# Tuning a Nanobody Interface Against Toxin Doc

Target, Toxin Doc from Bacteria (the sequence may be one domain of it): MTIYITETQAIFINETLIDMYSPNEQRGVKDTGLLQSAIYRPQQTVAQEDAYPTIFHKATALFESLAKNHAFYNANKRTALACLEMFLLYNEYELKMSEQESSDFTVNVVEQRLSFEEILKIIKENSSQLPSN

Starting binder, a nanobody numbered sequentially along the chain: EVQLVESGGGLVQAGGSLRLSCAASGFILRFYTATWYRQAPGKEREWVAAISGSRLKAYADSVKGRFTISRDNSKNTVYLQMNSLKPEDTAVYYCNVFGLTPSDEYLDYWGQGTQVTVSS

Whether a replacement strengthens, weakens or preserves binding is judged by computation, as are the structures; nothing here is measured.

## Candidate 1: F31L

Taken on its own, F31L appears to favor binding, by a plain margin in the predictions, and it becomes part of the running best. Residue 31 sits in the binder's CDR1. Phe31 packs against the target's Met86, Leu89 and Tyr90; Leu31 keeps Met86 and Tyr90. Elsewhere, the binder's Ala58 now reaches Met20, while Pro102 (through its backbone) and Asp104 each gain a hydrogen bond to Gln9. A likely reason is that leucine stays nonpolar, as this patch requires, while its smaller size lets the rest of the interface settle closer.

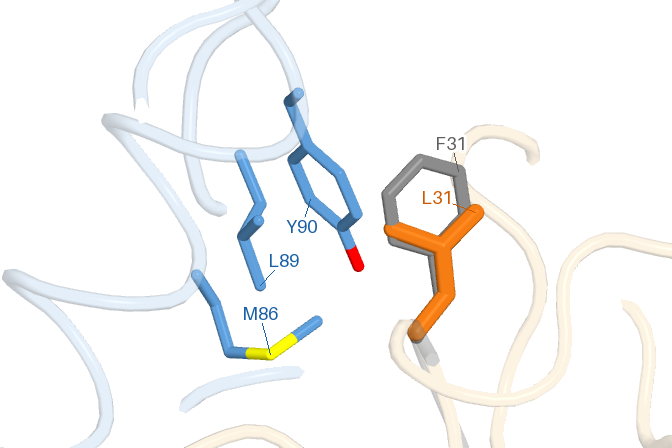
Close-up of F31L, with the old side chain in gray, the new one in orange and the target's Met86, Leu89 and Tyr90 in blue. These views use one predicted model apiece and draw its polar contacts as dashes; some don't hold up in repeat predictions, and the text doesn't count them.

## Candidate 2: Y106M

On the matter of Y106M, predicted binding suffers, so the running best stays as it is. Residue 106 lies in the binder's CDR3, where Tyr106 packs against the target's Phe12. Met106 still does so, but the neighboring Phe98 loses its contact with Thr16. Methionine gives up tyrosine's aromatic ring and hydroxyl, which may make it a poorer partner for Phe12, though the contacts show only a small change.

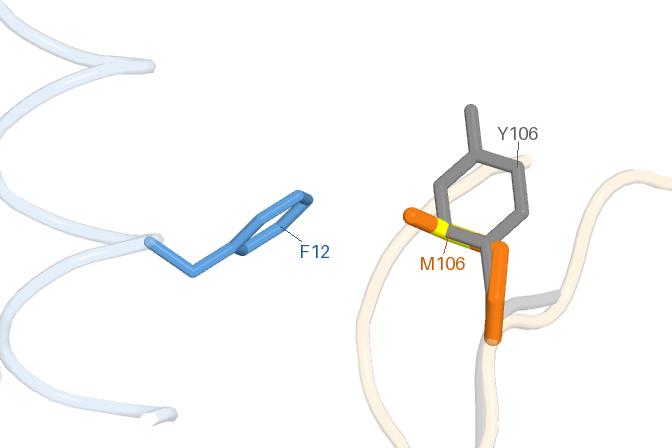
Close-up of Y106M beside the target's Phe12.

## Candidate 3: S52M with Y106R

Within the binder, the S52M and Y106R changes together increase its predicted affinity for the target by a large margin, and both are carried forward. Ser52, in CDR2, has no lasting contact with the target. Met52 packs against Ile13, Thr16, Leu17 and Met20. Arg106 simply keeps the contact with Phe12 that Tyr106 had. Ser54 also trades packing on Ala82 and Glu85 for hydrogen bonds to Glu85 from both its backbone and its side chain. The long, nonpolar methionine probably suits this greasy patch, but the two replacements are not tested apart, so the gain cannot be assigned to either.

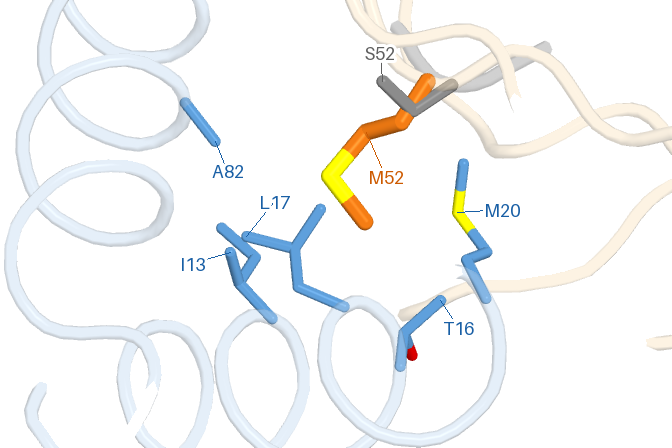
Close-up of S52M with the target's Ile13, Thr16, Leu17, Met20 and Ala82.

## Candidate 4: D104E

Here D104E keeps predicted binding about steady, and the running best is unchanged. Asp104, in CDR3, hydrogen-bonds to the target's Thr6 and packs against Thr6 and Thr8. Glu104 does all of this and adds a hydrogen bond to Thr8. Nearby, Leu100 gains a backbone hydrogen bond to Gln9 and Pro102 touches Ile3. Both side chains are acidic and differ only in length, which probably explains the similar result; the extra contacts bring no visible benefit.

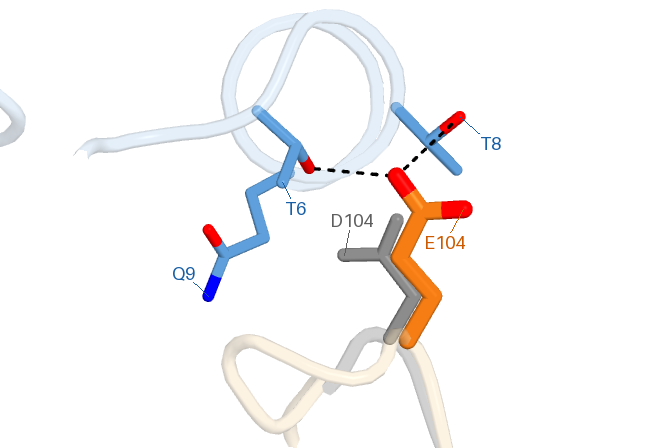
Close-up of D104E with the target's Thr6, Thr8 and Gln9.

## Candidate 5: G53I

Against the target, the G53I variant is predicted to perform far worse than the running best, and it is set aside. Gly53, in CDR2, only grazes Glu85. Ile53 gains packing on Ala82, Glu85, Met86 and Leu89, so its own contacts look richer. The surroundings shift, however: Met52 loses Ile13, and Ser54 loses its backbone hydrogen bond to Glu85. The likely problem is bulk, with a large side chain disturbing a loop that had room only for glycine.

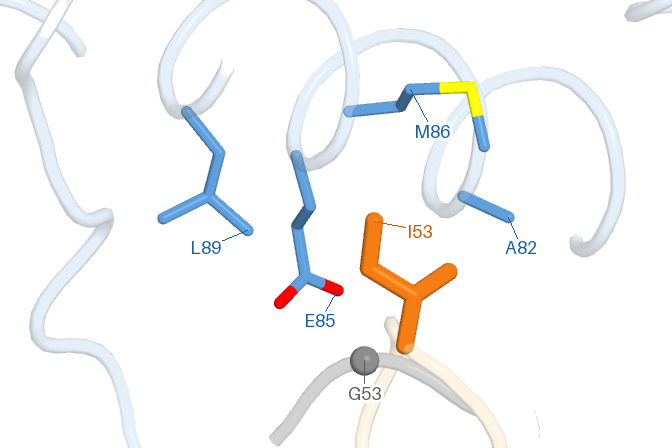
Close-up of G53I with the target's Ala82, Glu85, Met86 and Leu89.

## Candidate 6: L56I

Taken on its own, L56I appears to disfavor binding in the predictions, and the running best stands. Leu56, in CDR2, packs against the target's Arg78 and Ala82; Ile56 packs against Tyr21 and Ala82. Around it, Met52 loses Met20, and Ser54 swaps its side-chain hydrogen bond to Glu85 for one to Glu94. Arg55 gains a hydrogen bond to Ser102. Leucine and isoleucine match in size and polarity, so the difference presumably lies in their branching.

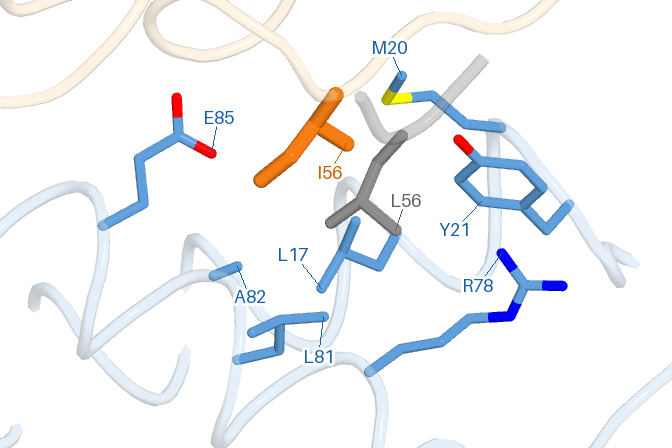
Close-up of L56I with the target's Leu17, Met20, Tyr21, Arg78, Leu81, Ala82 and Glu85.

## Candidate 7: A58L

On the matter of A58L, predicted binding suffers badly, and alanine is kept. Ala58, at the end of CDR2, packs against the target's Met20 and Tyr21. Leu58 touches the same two residues, yet Met52 loses both Ile13 and Met20. The larger side chain probably pushes the neighboring part of the interface out of place: it adds no new partner and costs Met52 two of its own.

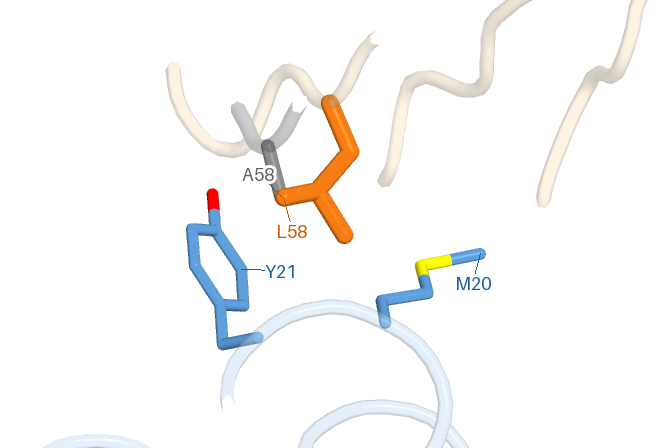
Close-up of A58L with the target's Met20 and Tyr21.

## Candidate 8: L31D with D104V

Within the binder, the L31D and D104V changes together greatly decrease its predicted affinity for the target, and neither is kept. Leu31 packs against Tyr90, whereas Asp31 only brushes Met86 and Leu89. Asp104 loses its hydrogen bond to Thr6 on becoming valine, which packs against Thr8 alone. Met52 also loses Met20, and Leu56 loses Arg78. One replacement puts a charge on a nonpolar patch and the other removes a charge from a polar one. Either could plausibly do harm, and this candidate cannot separate them.

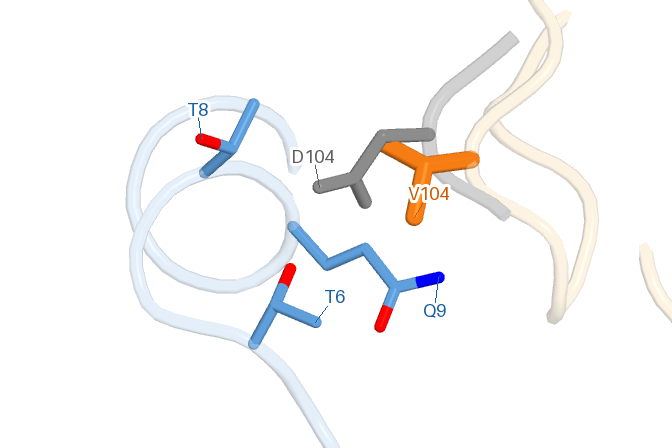
Close-up of D104V with the target's Thr6, Thr8 and Gln9.

## Candidate 9: R55Q

Here R55Q keeps predicted binding about steady, so arginine remains in the running best. Arg55, in CDR2, forms a salt bridge with the target's Glu85, hydrogen-bonds to the backbone of Leu95 and Met97, and packs against Leu95 and Glu99. Gln55 gives up the salt bridge and the packing but hydrogen-bonds to the backbone of Met97 and Glu99. Elsewhere, Trp47 reaches Met20 and Asp104 gains a hydrogen bond to Gln9. The hydrogen bonds that glutamine can still make may offset the lost charge pairing.

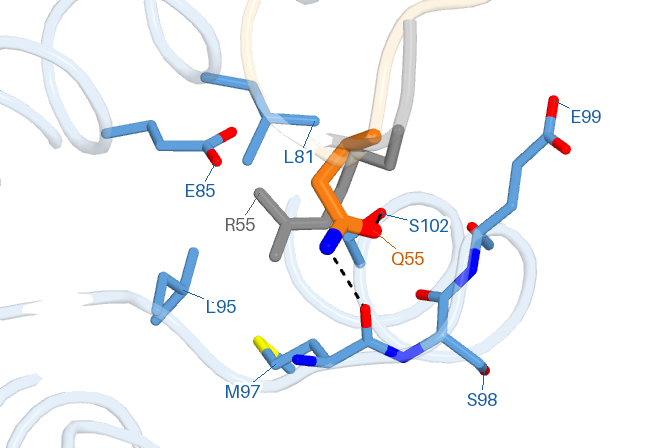
Close-up of R55Q with the target's Leu81, Glu85, Leu95, Met97, Ser98, Glu99 and Ser102.

## Candidate 10: A50Q with P102V

Against the target, the variant with A50Q and P102V is predicted to perform far worse than the running best, which is retained. Ala50, in CDR2, packs against Met20, and so does Gln50. In CDR3, Pro102 packs against Tyr90 and makes a backbone hydrogen bond to Gln9; Val102 packs against Ile3 and Tyr90 without that bond. Arg55 loses its packing on Leu95, and Leu56 loses Arg78. Placing the larger, polar glutamine against Met20 may be costly, but the blame cannot be divided between the two.

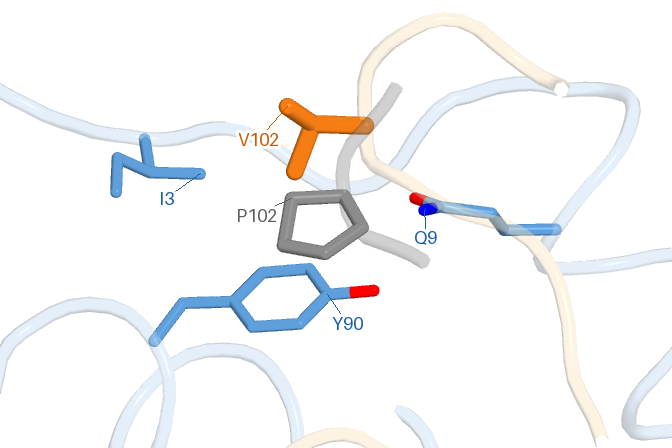
Close-up of P102V with the target's Ile3, Gln9 and Tyr90.

## Candidate 11: K57R with F98W

Taken together, K57R and F98W appear to disfavor binding strongly in the predictions, and both are dropped. In CDR2, residue 57 makes the same backbone hydrogen bond to Tyr21 as lysine or arginine. In CDR3, Trp98 packs against Phe12 and Thr16, just as Phe98 does. The only listed loss is Leu56's contact with Arg78. These contacts do not account for so large a drop. Tryptophan's extra bulk is one possible cause, but it is not isolated.

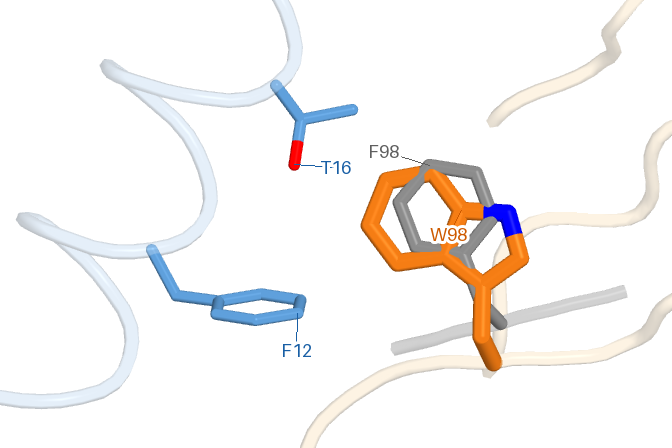
Close-up of F98W with the target's Phe12 and Thr16.

## Candidate 12: I51L with G99S

On the matter of I51L and G99S, predicted binding is essentially unaffected, and the running best stays. Residue 51, in CDR2, just grazes Met20 with either side chain, and residue 99, in CDR3, does the same with Phe12. The CDR3 contacts reshuffle: Leu100 gains a backbone hydrogen bond to Gln9 as Thr101 loses one, and Asp104 lets go of Thr6. Both replacements are modest at lightly used positions, which fits the small effect.

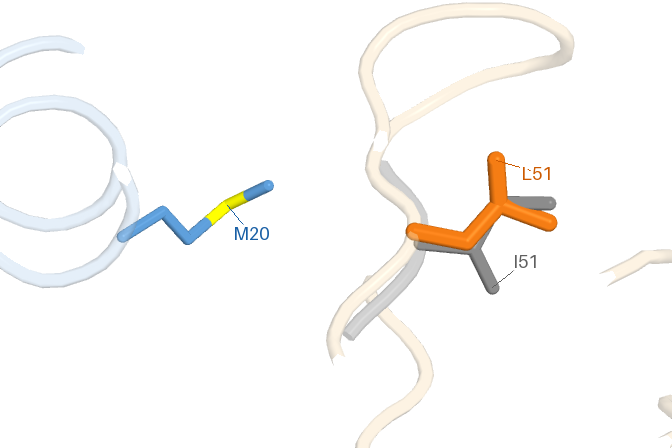
Close-up of I51L with the target's Met20.

## Candidate 13: G99V

Within the binder, the G99V change plainly increases its predicted affinity for the target, and it joins the running best. Gly99 lightly touches Phe12; Val99 lightly touches Phe12 and Met86. The same CDR3 reshuffle appears, with Leu100 taking over the backbone hydrogen bond to Gln9 and Asp104 releasing Thr6. In addition, Lys57 now packs against Glu99 and forms a salt bridge with it. A small nonpolar side chain probably suits the space beside Phe12 and Met86, while the new charge pairing may also contribute.

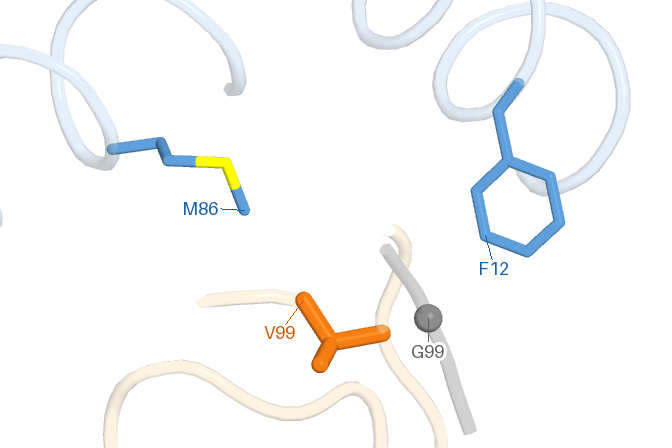
Close-up of G99V with the target's Phe12 and Met86.

## Candidate 14: L100D

Here L100D lowers predicted binding by a large margin, and leucine stays. Leu100, in CDR3, packs against Thr8, Gln9 and Phe12 and makes a backbone hydrogen bond to Gln9. With Asp100 the predicted placement is too uncertain to read contacts from. The probable reason is that a charged side chain is a poor substitute for a greasy one beside Phe12.

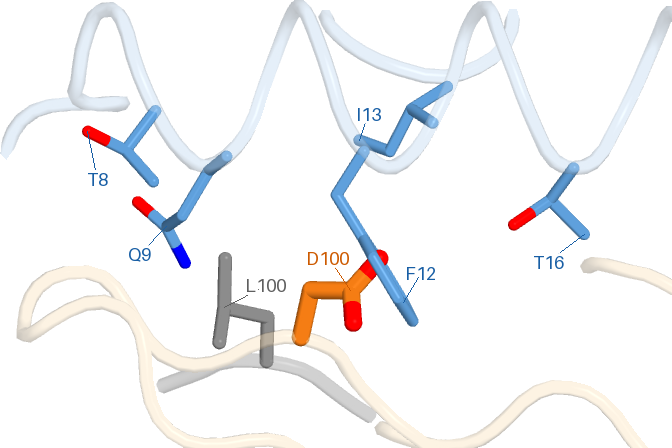
Close-up of L100D, laid onto the earlier design's pose, with the target's Thr8, Gln9, Phe12, Ile13 and Thr16.

## Candidate 15: D104T

Against the target, the D104T variant is predicted to perform far worse than the running best, so aspartate is kept. Asp104 now packs only against Thr8, while Thr104 touches Thr6, Thr8 and Gln9. Leu100 also picks up Ile13 and Met86. Against these gains, Lys57 loses its salt bridge with Glu99 and Leu56 loses Arg78. Threonine lacks the negative charge that aspartate and glutamate share, which may matter here even though no direct charge partner is seen.

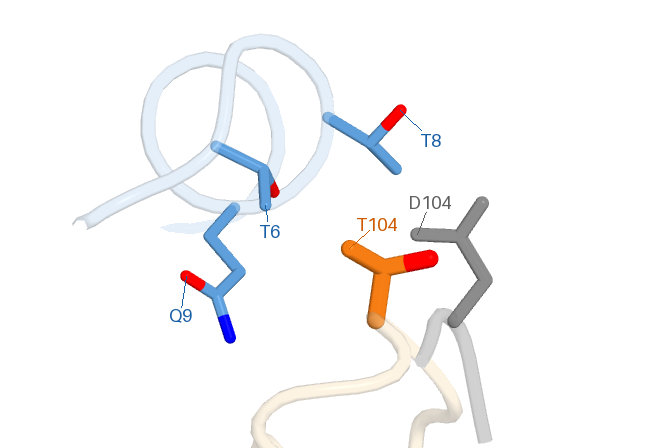
Close-up of D104T with the target's Thr6, Thr8 and Gln9.

## Candidate 16: I51P with F98Q

Taken together, I51P and F98Q appear to disfavor binding strongly in the predictions, and neither is adopted. Ile51 only skims Met20, while Phe98 packs against Phe12 and Thr16. With both replaced, the model settles on no dependable arrangement, so the new contacts cannot be described. Exchanging an aromatic side chain for a polar one beside Phe12 is a plausible cause, but proline at 51 may share it.

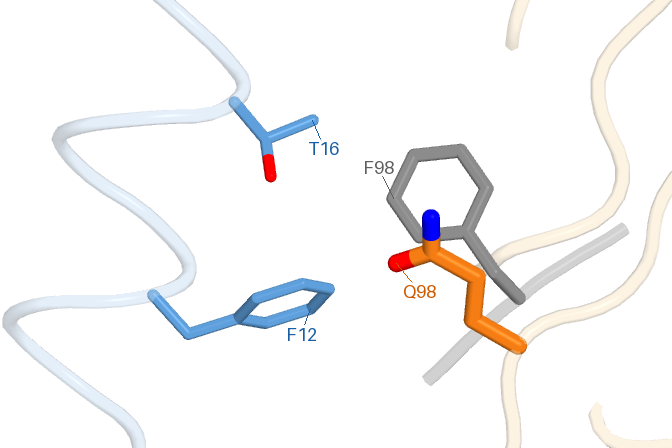
Close-up of F98Q with the target's Phe12 and Thr16.

## The final design

The overall best carries F31L, S52M, G99V and Y106R, and is predicted to bind far better than the start.

Final binder: EVQLVESGGGLVQAGGSLRLSCAASGFILRLYTATWYRQAPGKEREWVAAIMGSRLKAYADSVKGRFTISRDNSKNTVYLQMNSLKPEDTAVYYCNVFVLTPSDERLDYWGQGTQVTVSS

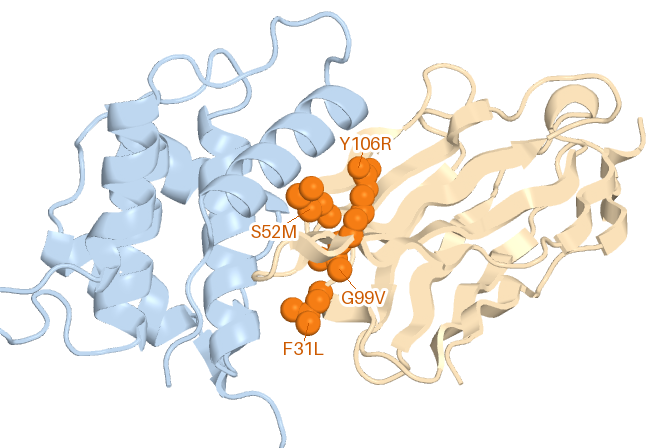
The whole final complex, with the target in pale blue, the binder in pale orange and the side chains that differ from the start as orange spheres.

## What this target wants from a binder

The predictions favor a nonpolar core. Leu100 and Phe98 cover the target's Phe12, and Met52 fills the patch formed by Ile13, Thr16, Leu17 and Met20. Charge at position 100 is strongly disfavored. Tryptophan and glutamine at 98, and methionine at 52, were tried only alongside other replacements, so those lessons are less certain. Leucine does better than isoleucine at 56 and better than phenylalanine at 31.

Small residues matter where the loops run close to the target. The predictions favor glycine at 53 and alanine at 58, even when a larger side chain keeps or adds contacts. Position 99 is different: valine is preferred to glycine there.

Around this core, an acidic side chain is favored at 104, with aspartate and glutamate about equal. Lys57 can pair with the target's Glu99, and Arg55 with Glu85, although glutamine serves about as well at 55. At 106, methionine is disfavored relative to tyrosine, while arginine is seen only together with Met52.

The broader lesson is to avoid counting contacts alone: G53I and D104T both gain them at the replaced position, yet are predicted to bind far worse.